Designing a minibinder against an RNA polymerase alpha subunit C-terminal domain

How could a small helical protein cover exposed hydrophobic side chains while also satisfying the charged and polar groups around them? That was the problem posed by this site on a bacterial protein containing an RNA polymerase alpha subunit C-terminal domain. All structures and outcomes described here were computational predictions, and none was tested by experiment.

Target sequence: MNSAKEHILSGSSFKTVISPGIRKALVEFWGSEKIVEQPEILADLGPDSISRINRIGRKSLQQIALALDSFGYIDSSHLWLLKRNNGKN

Starting binder, 89 residues: SIRDYYSEEELEEIARRIARIAERVARRWLRRDGREAAFRRATRGLSRRERRRAYYRFLASSAFALKELAAELGLEPVDVYWILKLLLQ

Predicted complex (target, then binder):
Amino acid sequence: MNSAKEHILSGSSFKTVISPGIRKALVEFWGSEKIVEQPEILADLGPDSISRINRIGRKSLQQIALALDSFGYIDSSHLWLLKRNNGKN
Amino acid sequence: SIRDYYSEEELEEIARRIARIAERVARRWLRRDGREAAFRRATRGLSRRERRRAYYRFLASSAFALKELAAELGLEPVDVYWILKLLLQ
Repeated sequence: MNSAKEHILSGSSFKTVISPGIRKALVEFWGSEKIVEQPEILADLGPDSISRINRIGRKSLQQIALALDSFGYIDSSHLWLLKRNNGKN
Repeated sequence: SIRDYYSEEELEEIARRIARIAERVARRWLRRDGREAAFRRATRGLSRRERRRAYYRFLASSAFALKELAAELGLEPVDVYWILKLLLQ
């Protein structure tokens, strides 16, 4: 049994799991910490819209999708990421 | 809850302001995204109320359109998102 499990099992949220760079980019775009505190909004916006935000590239989008999935805001990070087009989720 | 931040009277006034400008903002971004023709086809035959709701759904799911709507209202984008969701109930 290794101590890494204690870190994995500690309390966390979408806000704390995404990298500081992603958090900063989202907050700068929206002008408010509310966007990372209410990630269901990001789930509704979808990958196409979010990927256009400054400093949100392909890897950042993947991290957002994984975080949304892990906290239950979307059903599948892979399916959510496939919604890339001019459309809506 | 958005009702924790705004009185019923304030929400009604914001809703009236949204109704006055939503179509213009939505159509601008639908055009920029190359989706205006598809939106018109999808909303053909809908009542005025149903078409307005379709504009609201688009605004709530487009990051840049939402931000522009919020700027015109002088409100935070996250608040406008939740007001739109309330109007869509």

The target offered a hydrophobic surface of F29, W30, I41 and L45, bordered by the charges of K34, D44, D48 and R52. From helix 4 of the starting binder, A63, F64 and K67 lay against target F29. From helix 5, P77, V78, Y81 and W82 covered target W30, I41 and their neighbours. Binder D33 formed a salt bridge with target R52, binder E76 and D79 with target K34, and binder K85 with target D44. Each variant carried one swap in the binder, made on the best design so far.

1. In our computational screen, R35→M was predicted to leave binding about unchanged. This helix 2 arginine had only grazed target N86, and methionine similarly grazed target G87. With so little contact, the positive charge apparently contributed little, and the starting design was kept.

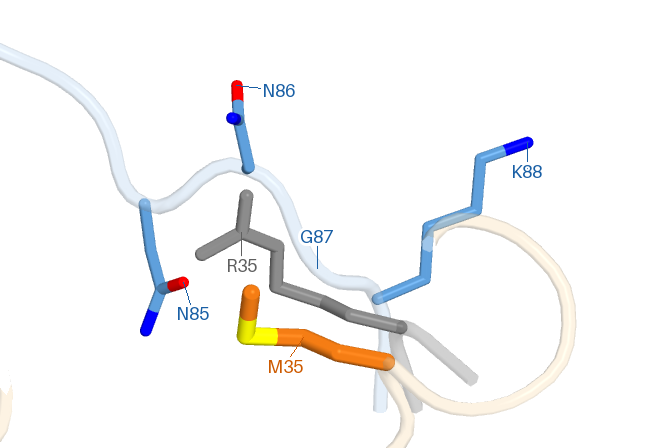
R35→M beside target N85, N86, G87 and K88, with the old side chain in gray, the new one in orange and target residues in blue. Each close-up shows one of several predicted models, with close polar atoms joined by dashes; the text goes by what most predictions agree on, which may be fewer bonds.

2. Next came R35→K, and predicted binding was essentially unaffected by it. Lysine formed a salt bridge with target D48, where arginine had merely brushed target N86. An ion pair at the edge of an interface competes with water, which may explain why this one brought no clear gain.

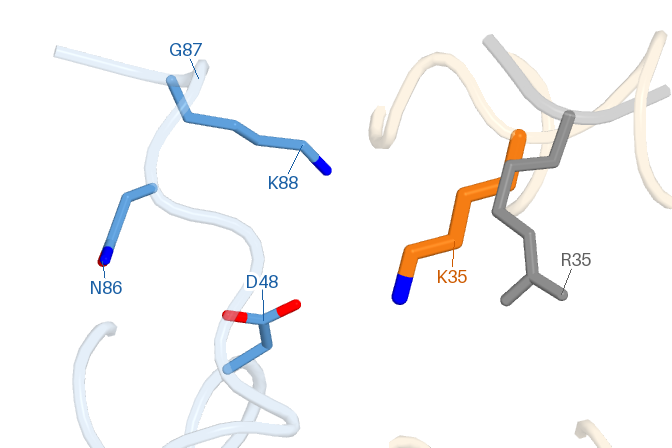
R35→K with target D48, N86, G87 and K88.

3. The modelled complex bearing A60→L was likely no tighter or looser than with the starting design. Alanine, in helix 3, had been just within reach of target L45, and leucine made only glancing contact with target D44 and L45. The extra hydrophobic bulk seemed to find nothing to fill.

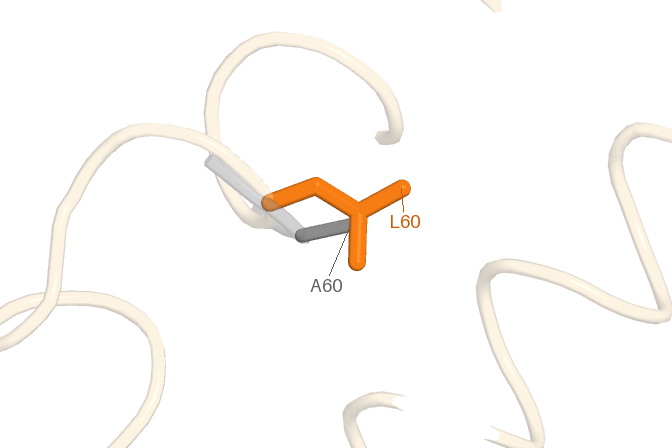
A60→L, with no target residue close enough to be drawn.

4. For S62→N, the predicted binding verdict was favorable. In the loop before helix 4, serine and asparagine alike only skimmed target L45 and S49. Next door, however, binder A63 and F64 gained packing against target S49, and F64 also reached target I53. Asparagine may have helped seat the start of the helix, though similar F64 contact with I53 had appeared earlier without benefit. This variant became the best design so far.

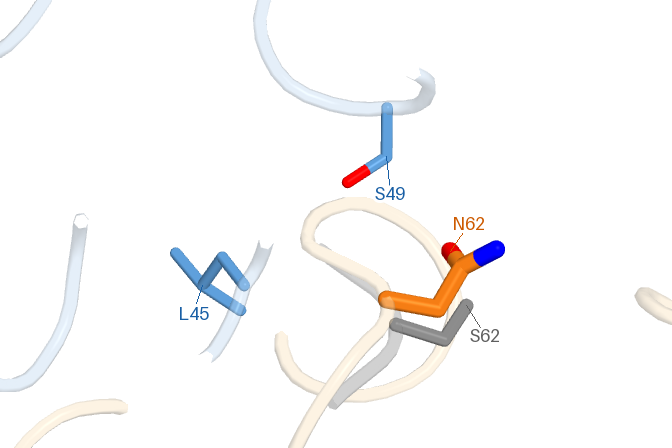
S62→N near target L45 and S49.

5. Y81→H was predicted to make little difference to binding. The helix 5 tyrosine had rested on target I41 and D44 and hydrogen-bonded to D44, and histidine did the same. Either ring, with its hydrogen-bond donor, appeared to suit this boundary between hydrophobic and acidic surface. Tyrosine was retained.

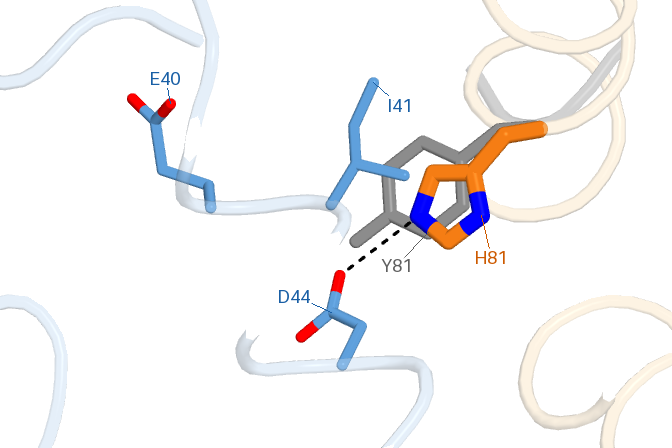
Y81→H with target E40, I41 and D44.

6. When L66→A was examined, computed binding stayed about level. Alanine still touched target W30 from helix 4, as leucine had, so a large side chain seemed unnecessary. A few contacts elsewhere lapsed without evident cost, including the salt bridge from binder E76 to target K34. The swap was not kept.

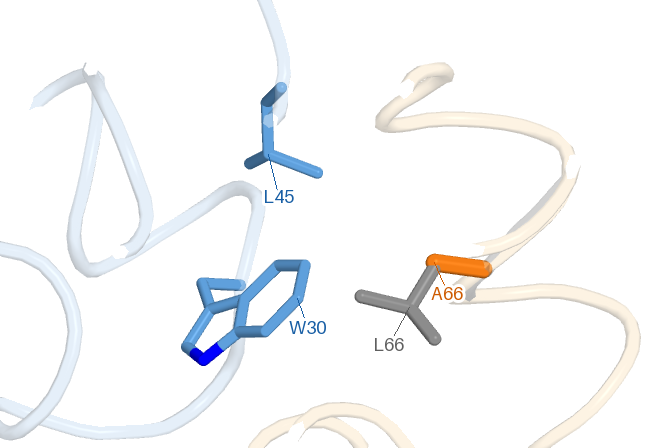
L66→A with target W30 and L45.

7. With E76→N, the modelled complex was likely looser than with the best design so far. This loop glutamate had paired with target K34, whereas neutral asparagine hydrogen-bonded to target S32 instead. Since the bridge had lapsed harmlessly in the previous variant, the cost may have come from removing negative charge near the lysine more than from breaking one particular contact.

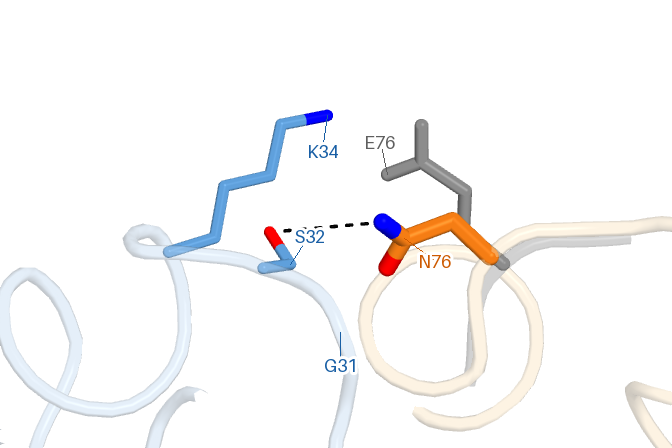
E76→N with target G31, S32 and K34.

8. The predicted verdict on A63→W was strongly unfavorable. Alanine had nestled against target F29, L45 and S49, with a backbone hydrogen bond to S49. With tryptophan, the binder could not be placed reliably on the target, so there were no new contacts to interpret. Most likely a space that fitted a methyl group could not accept a much larger side chain.

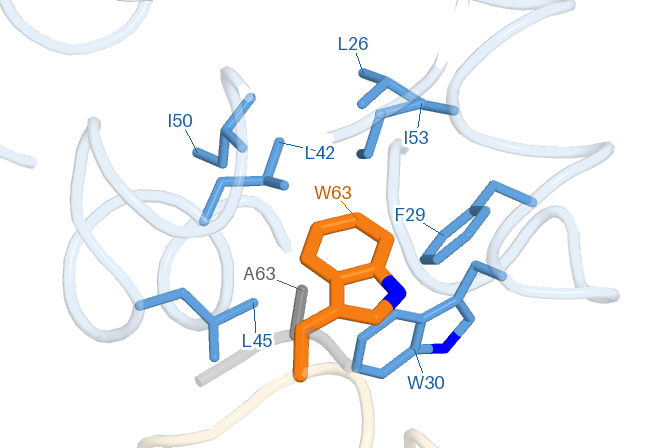
A63→W with target residues including F29, W30, L45 and I53.

9. The screen predicted roughly unchanged binding for P77→W. Proline, at the start of helix 5, had leaned on target W30. Tryptophan kept that contact, hydrogen-bonded to the W30 backbone and spread over target K34, I35 and I41. Meanwhile binder E76 lost its bridge to K34 and binder V78 lost contact with I41. Gains and losses may have cancelled, and proline stayed.

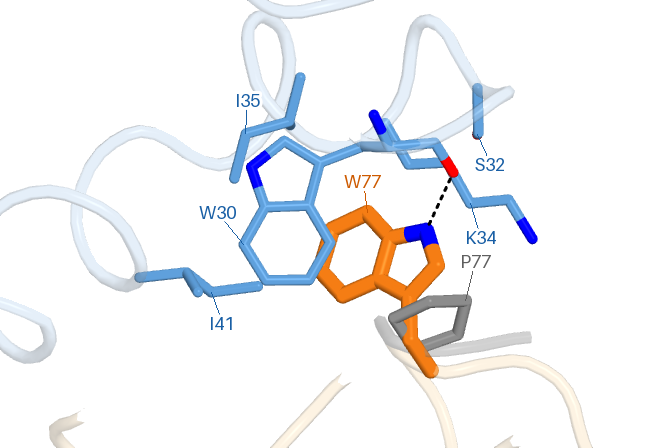
P77→W with target W30, S32, K34, I35 and I41.

10. The next swap was A60→T, and predicted binding was enhanced by it. Threonine, like alanine, lay at the very margin of target D44 and L45, while binder R35 lost its packing on target G87 and binder A63 its packing on target S49. The contacts did not explain the improvement. Threonine was carried forward alongside N62.

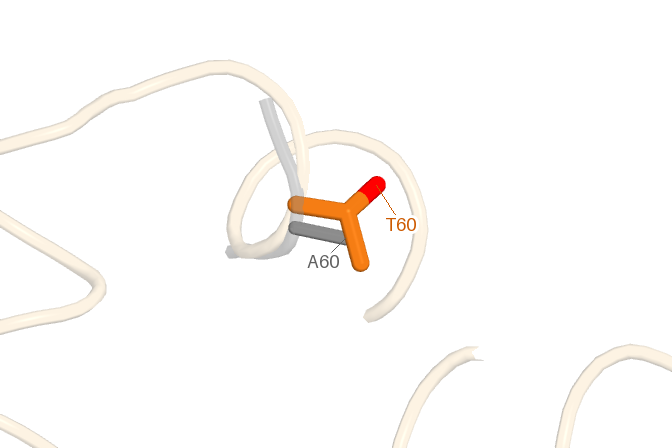
A60→T, with no target residue near enough to appear.

11. The complex bearing F64→L was predicted to be much looser than with the best design so far. Phenylalanine had spanned target F29, S49, R52 and I53, but leucine reached only F29 and R52. A broad, flat ring can lie against both an aromatic neighbour and an arginine, and a smaller branched side chain probably could not cover the same surface.

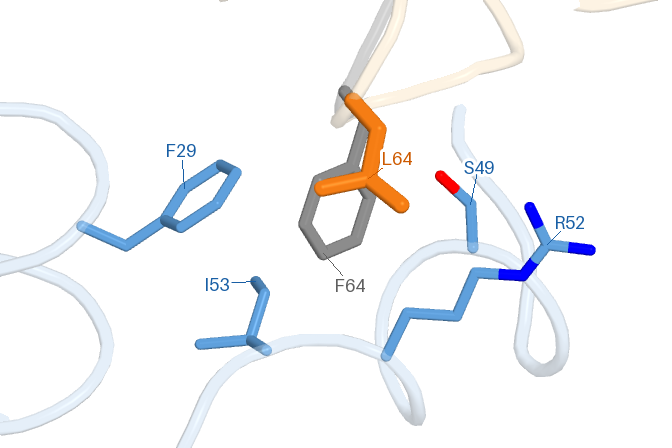
F64→L with target F29, S49, R52 and I53.

12. For E76→D, the computed verdict was neutral. In the best design so far, glutamate now only brushed target S32. Aspartate hydrogen-bonded to S32 and formed a salt bridge with target K34, without a clear gain. Taken with the asparagine variant, this suggested that negative charge mattered more here than length or exact contacts. Glutamate remained.

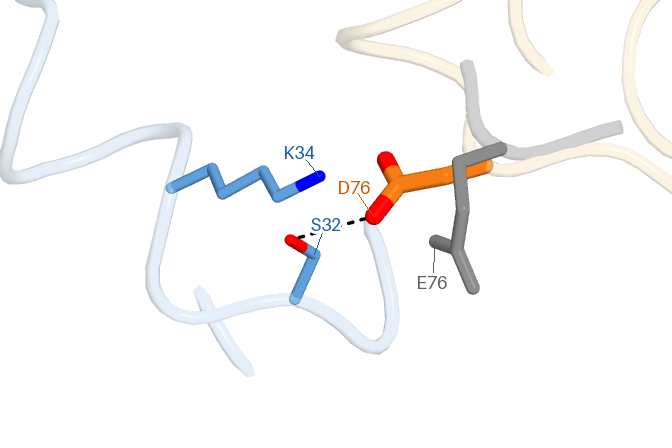
E76→D with target S32 and K34.

13. R35→K, tried again with T60 and N62 in place, was predicted to leave binding much as it was. By now arginine itself formed a salt bridge with target D48, and lysine simply reproduced it. The two bases appeared interchangeable, and arginine was kept.

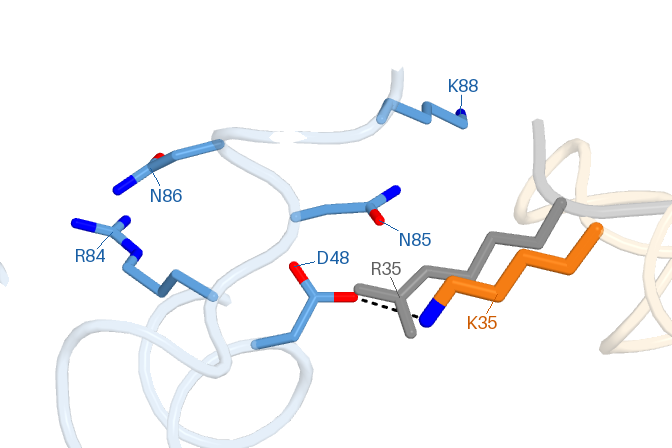
R35→K with target D48, R84, N85, N86 and K88.

14. When V78→T was examined, predicted binding was greatly enhanced. This helix 5 valine had packed against target K34 and I41. Threonine has nearly the same shape but replaces a methyl with a hydroxyl, and it hydrogen-bonded to target W30 while staying against K34. Binder S61 also gained a hydrogen bond to the backbone of target D44, although neither T78 nor binder W82 now packed on I41. Giving the tryptophan a polar partner plausibly outweighed the lost hydrophobic contact. This variant became the best design so far.

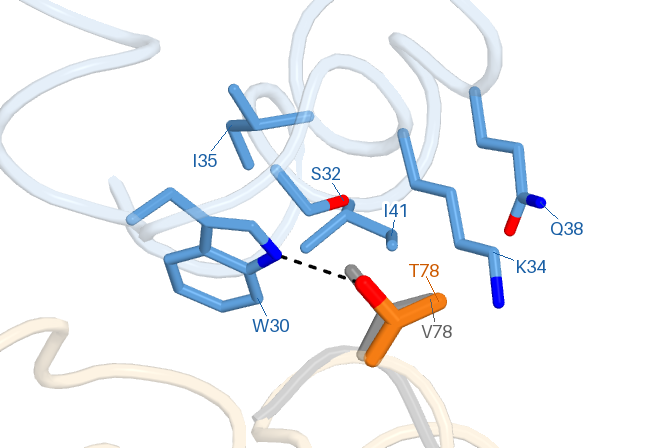
V78→T with target W30, S32, K34, I35, Q38 and I41.

15. The modelled complex with S61→L was likely looser than with the best design so far. The helix 3 serine had hydrogen-bonded to the backbone of target D44 and touched target N89. Leucine lost both interactions and only skirted target D44, L45 and S49. It probably gave up a useful hydroxyl without burying enough surface in return, so serine stayed.

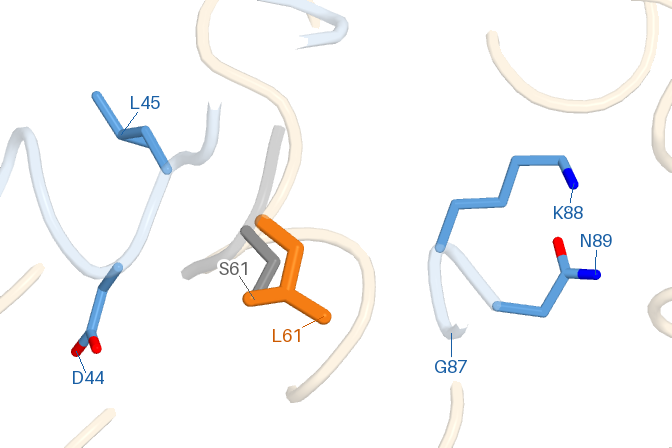
S61→L with target D44, L45, G87, K88 and N89.

16. For A63→K, the predicted binding verdict was heavily unfavorable. Alanine had sat against target F29 and L45, its backbone bonded to target S49, and the lysine variant yielded no dependable binding arrangement. Burying a charge there would be costly, but uncharged tryptophan had fared similarly, so lack of room was the simplest shared explanation.

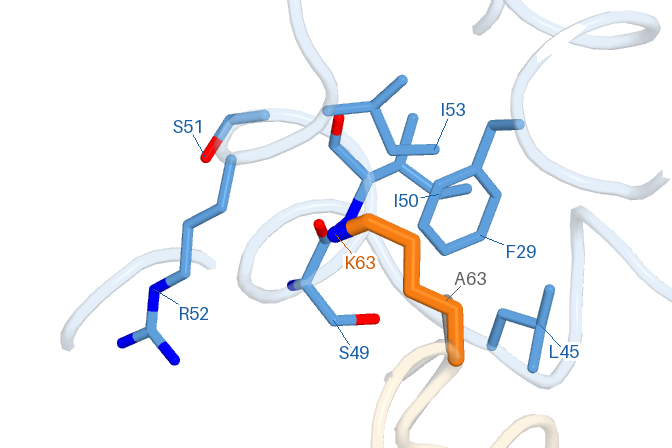
A63→K, laid onto the earlier design's pose, with target residues including F29, L45, S49 and R52.

17. F64→L, repeated with T78 present, was predicted to weaken binding. Of the phenylalanine's contacts with target F29, S49, R52 and I53, leucine preserved only the one with F29. The penalty was less severe than before, but it again suggested that the ring's coverage mattered, and phenylalanine was retained.

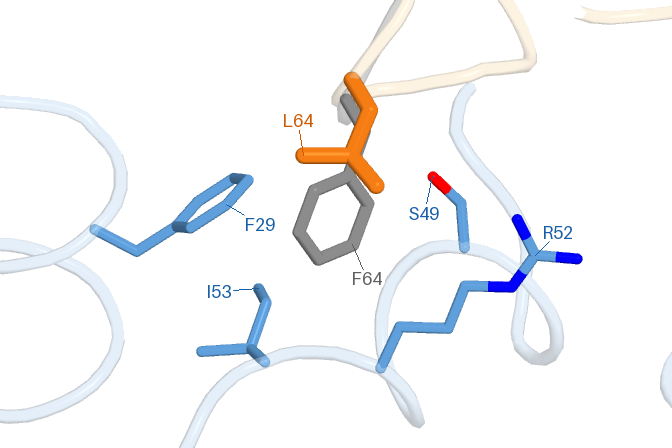
F64→L beside target F29, S49, R52 and I53.

The best design overall was variant 14, which carried A60→T/S62→N/V78→T. Its interface was modelled with confidence, and its predicted binding was far better than that of the starting design.

Final binder: SIRDYYSEEELEEIARRIARIAERVARRWLRRDGREAAFRRATRGLSRRERRRAYYRFLTSNAFALKELAAELGLEPTDVYWILKLLLQ

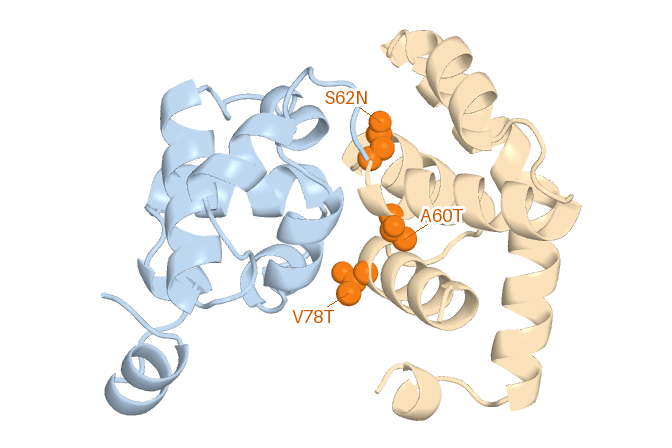
The whole final complex, with the target in pale blue, the binder in pale orange and the side chains that differ from the start as orange spheres.

Taken together, the predictions favored a close fit of binder helix 4 against target F29 and L45, with a very small side chain at binder position 63 and an aromatic ring at 64 reaching target S49, R52 and I53. Around that core they favored small polar groups: threonine at binder 78 to hydrogen-bond with target W30, and serine at 61 for the backbone of target D44. Threonine at 60 and asparagine at 62 also helped, for less clear reasons. At binder 76, either acidic residue suited the neighbourhood of target K34, and at 81 either tyrosine or histidine served target I41 and D44. Binder D33, K67, W82 and K85 also held contacts in the final model, but were never varied.

The swaps to avoid, by these predictions, were a large side chain at binder 63, leucine at 64 or 61, and loss of the negative charge at 76. Binder positions 35, 66 and 77 tolerated the changes tried, and an extra salt bridge or a wider hydrophobic contact did not by itself improve predicted binding.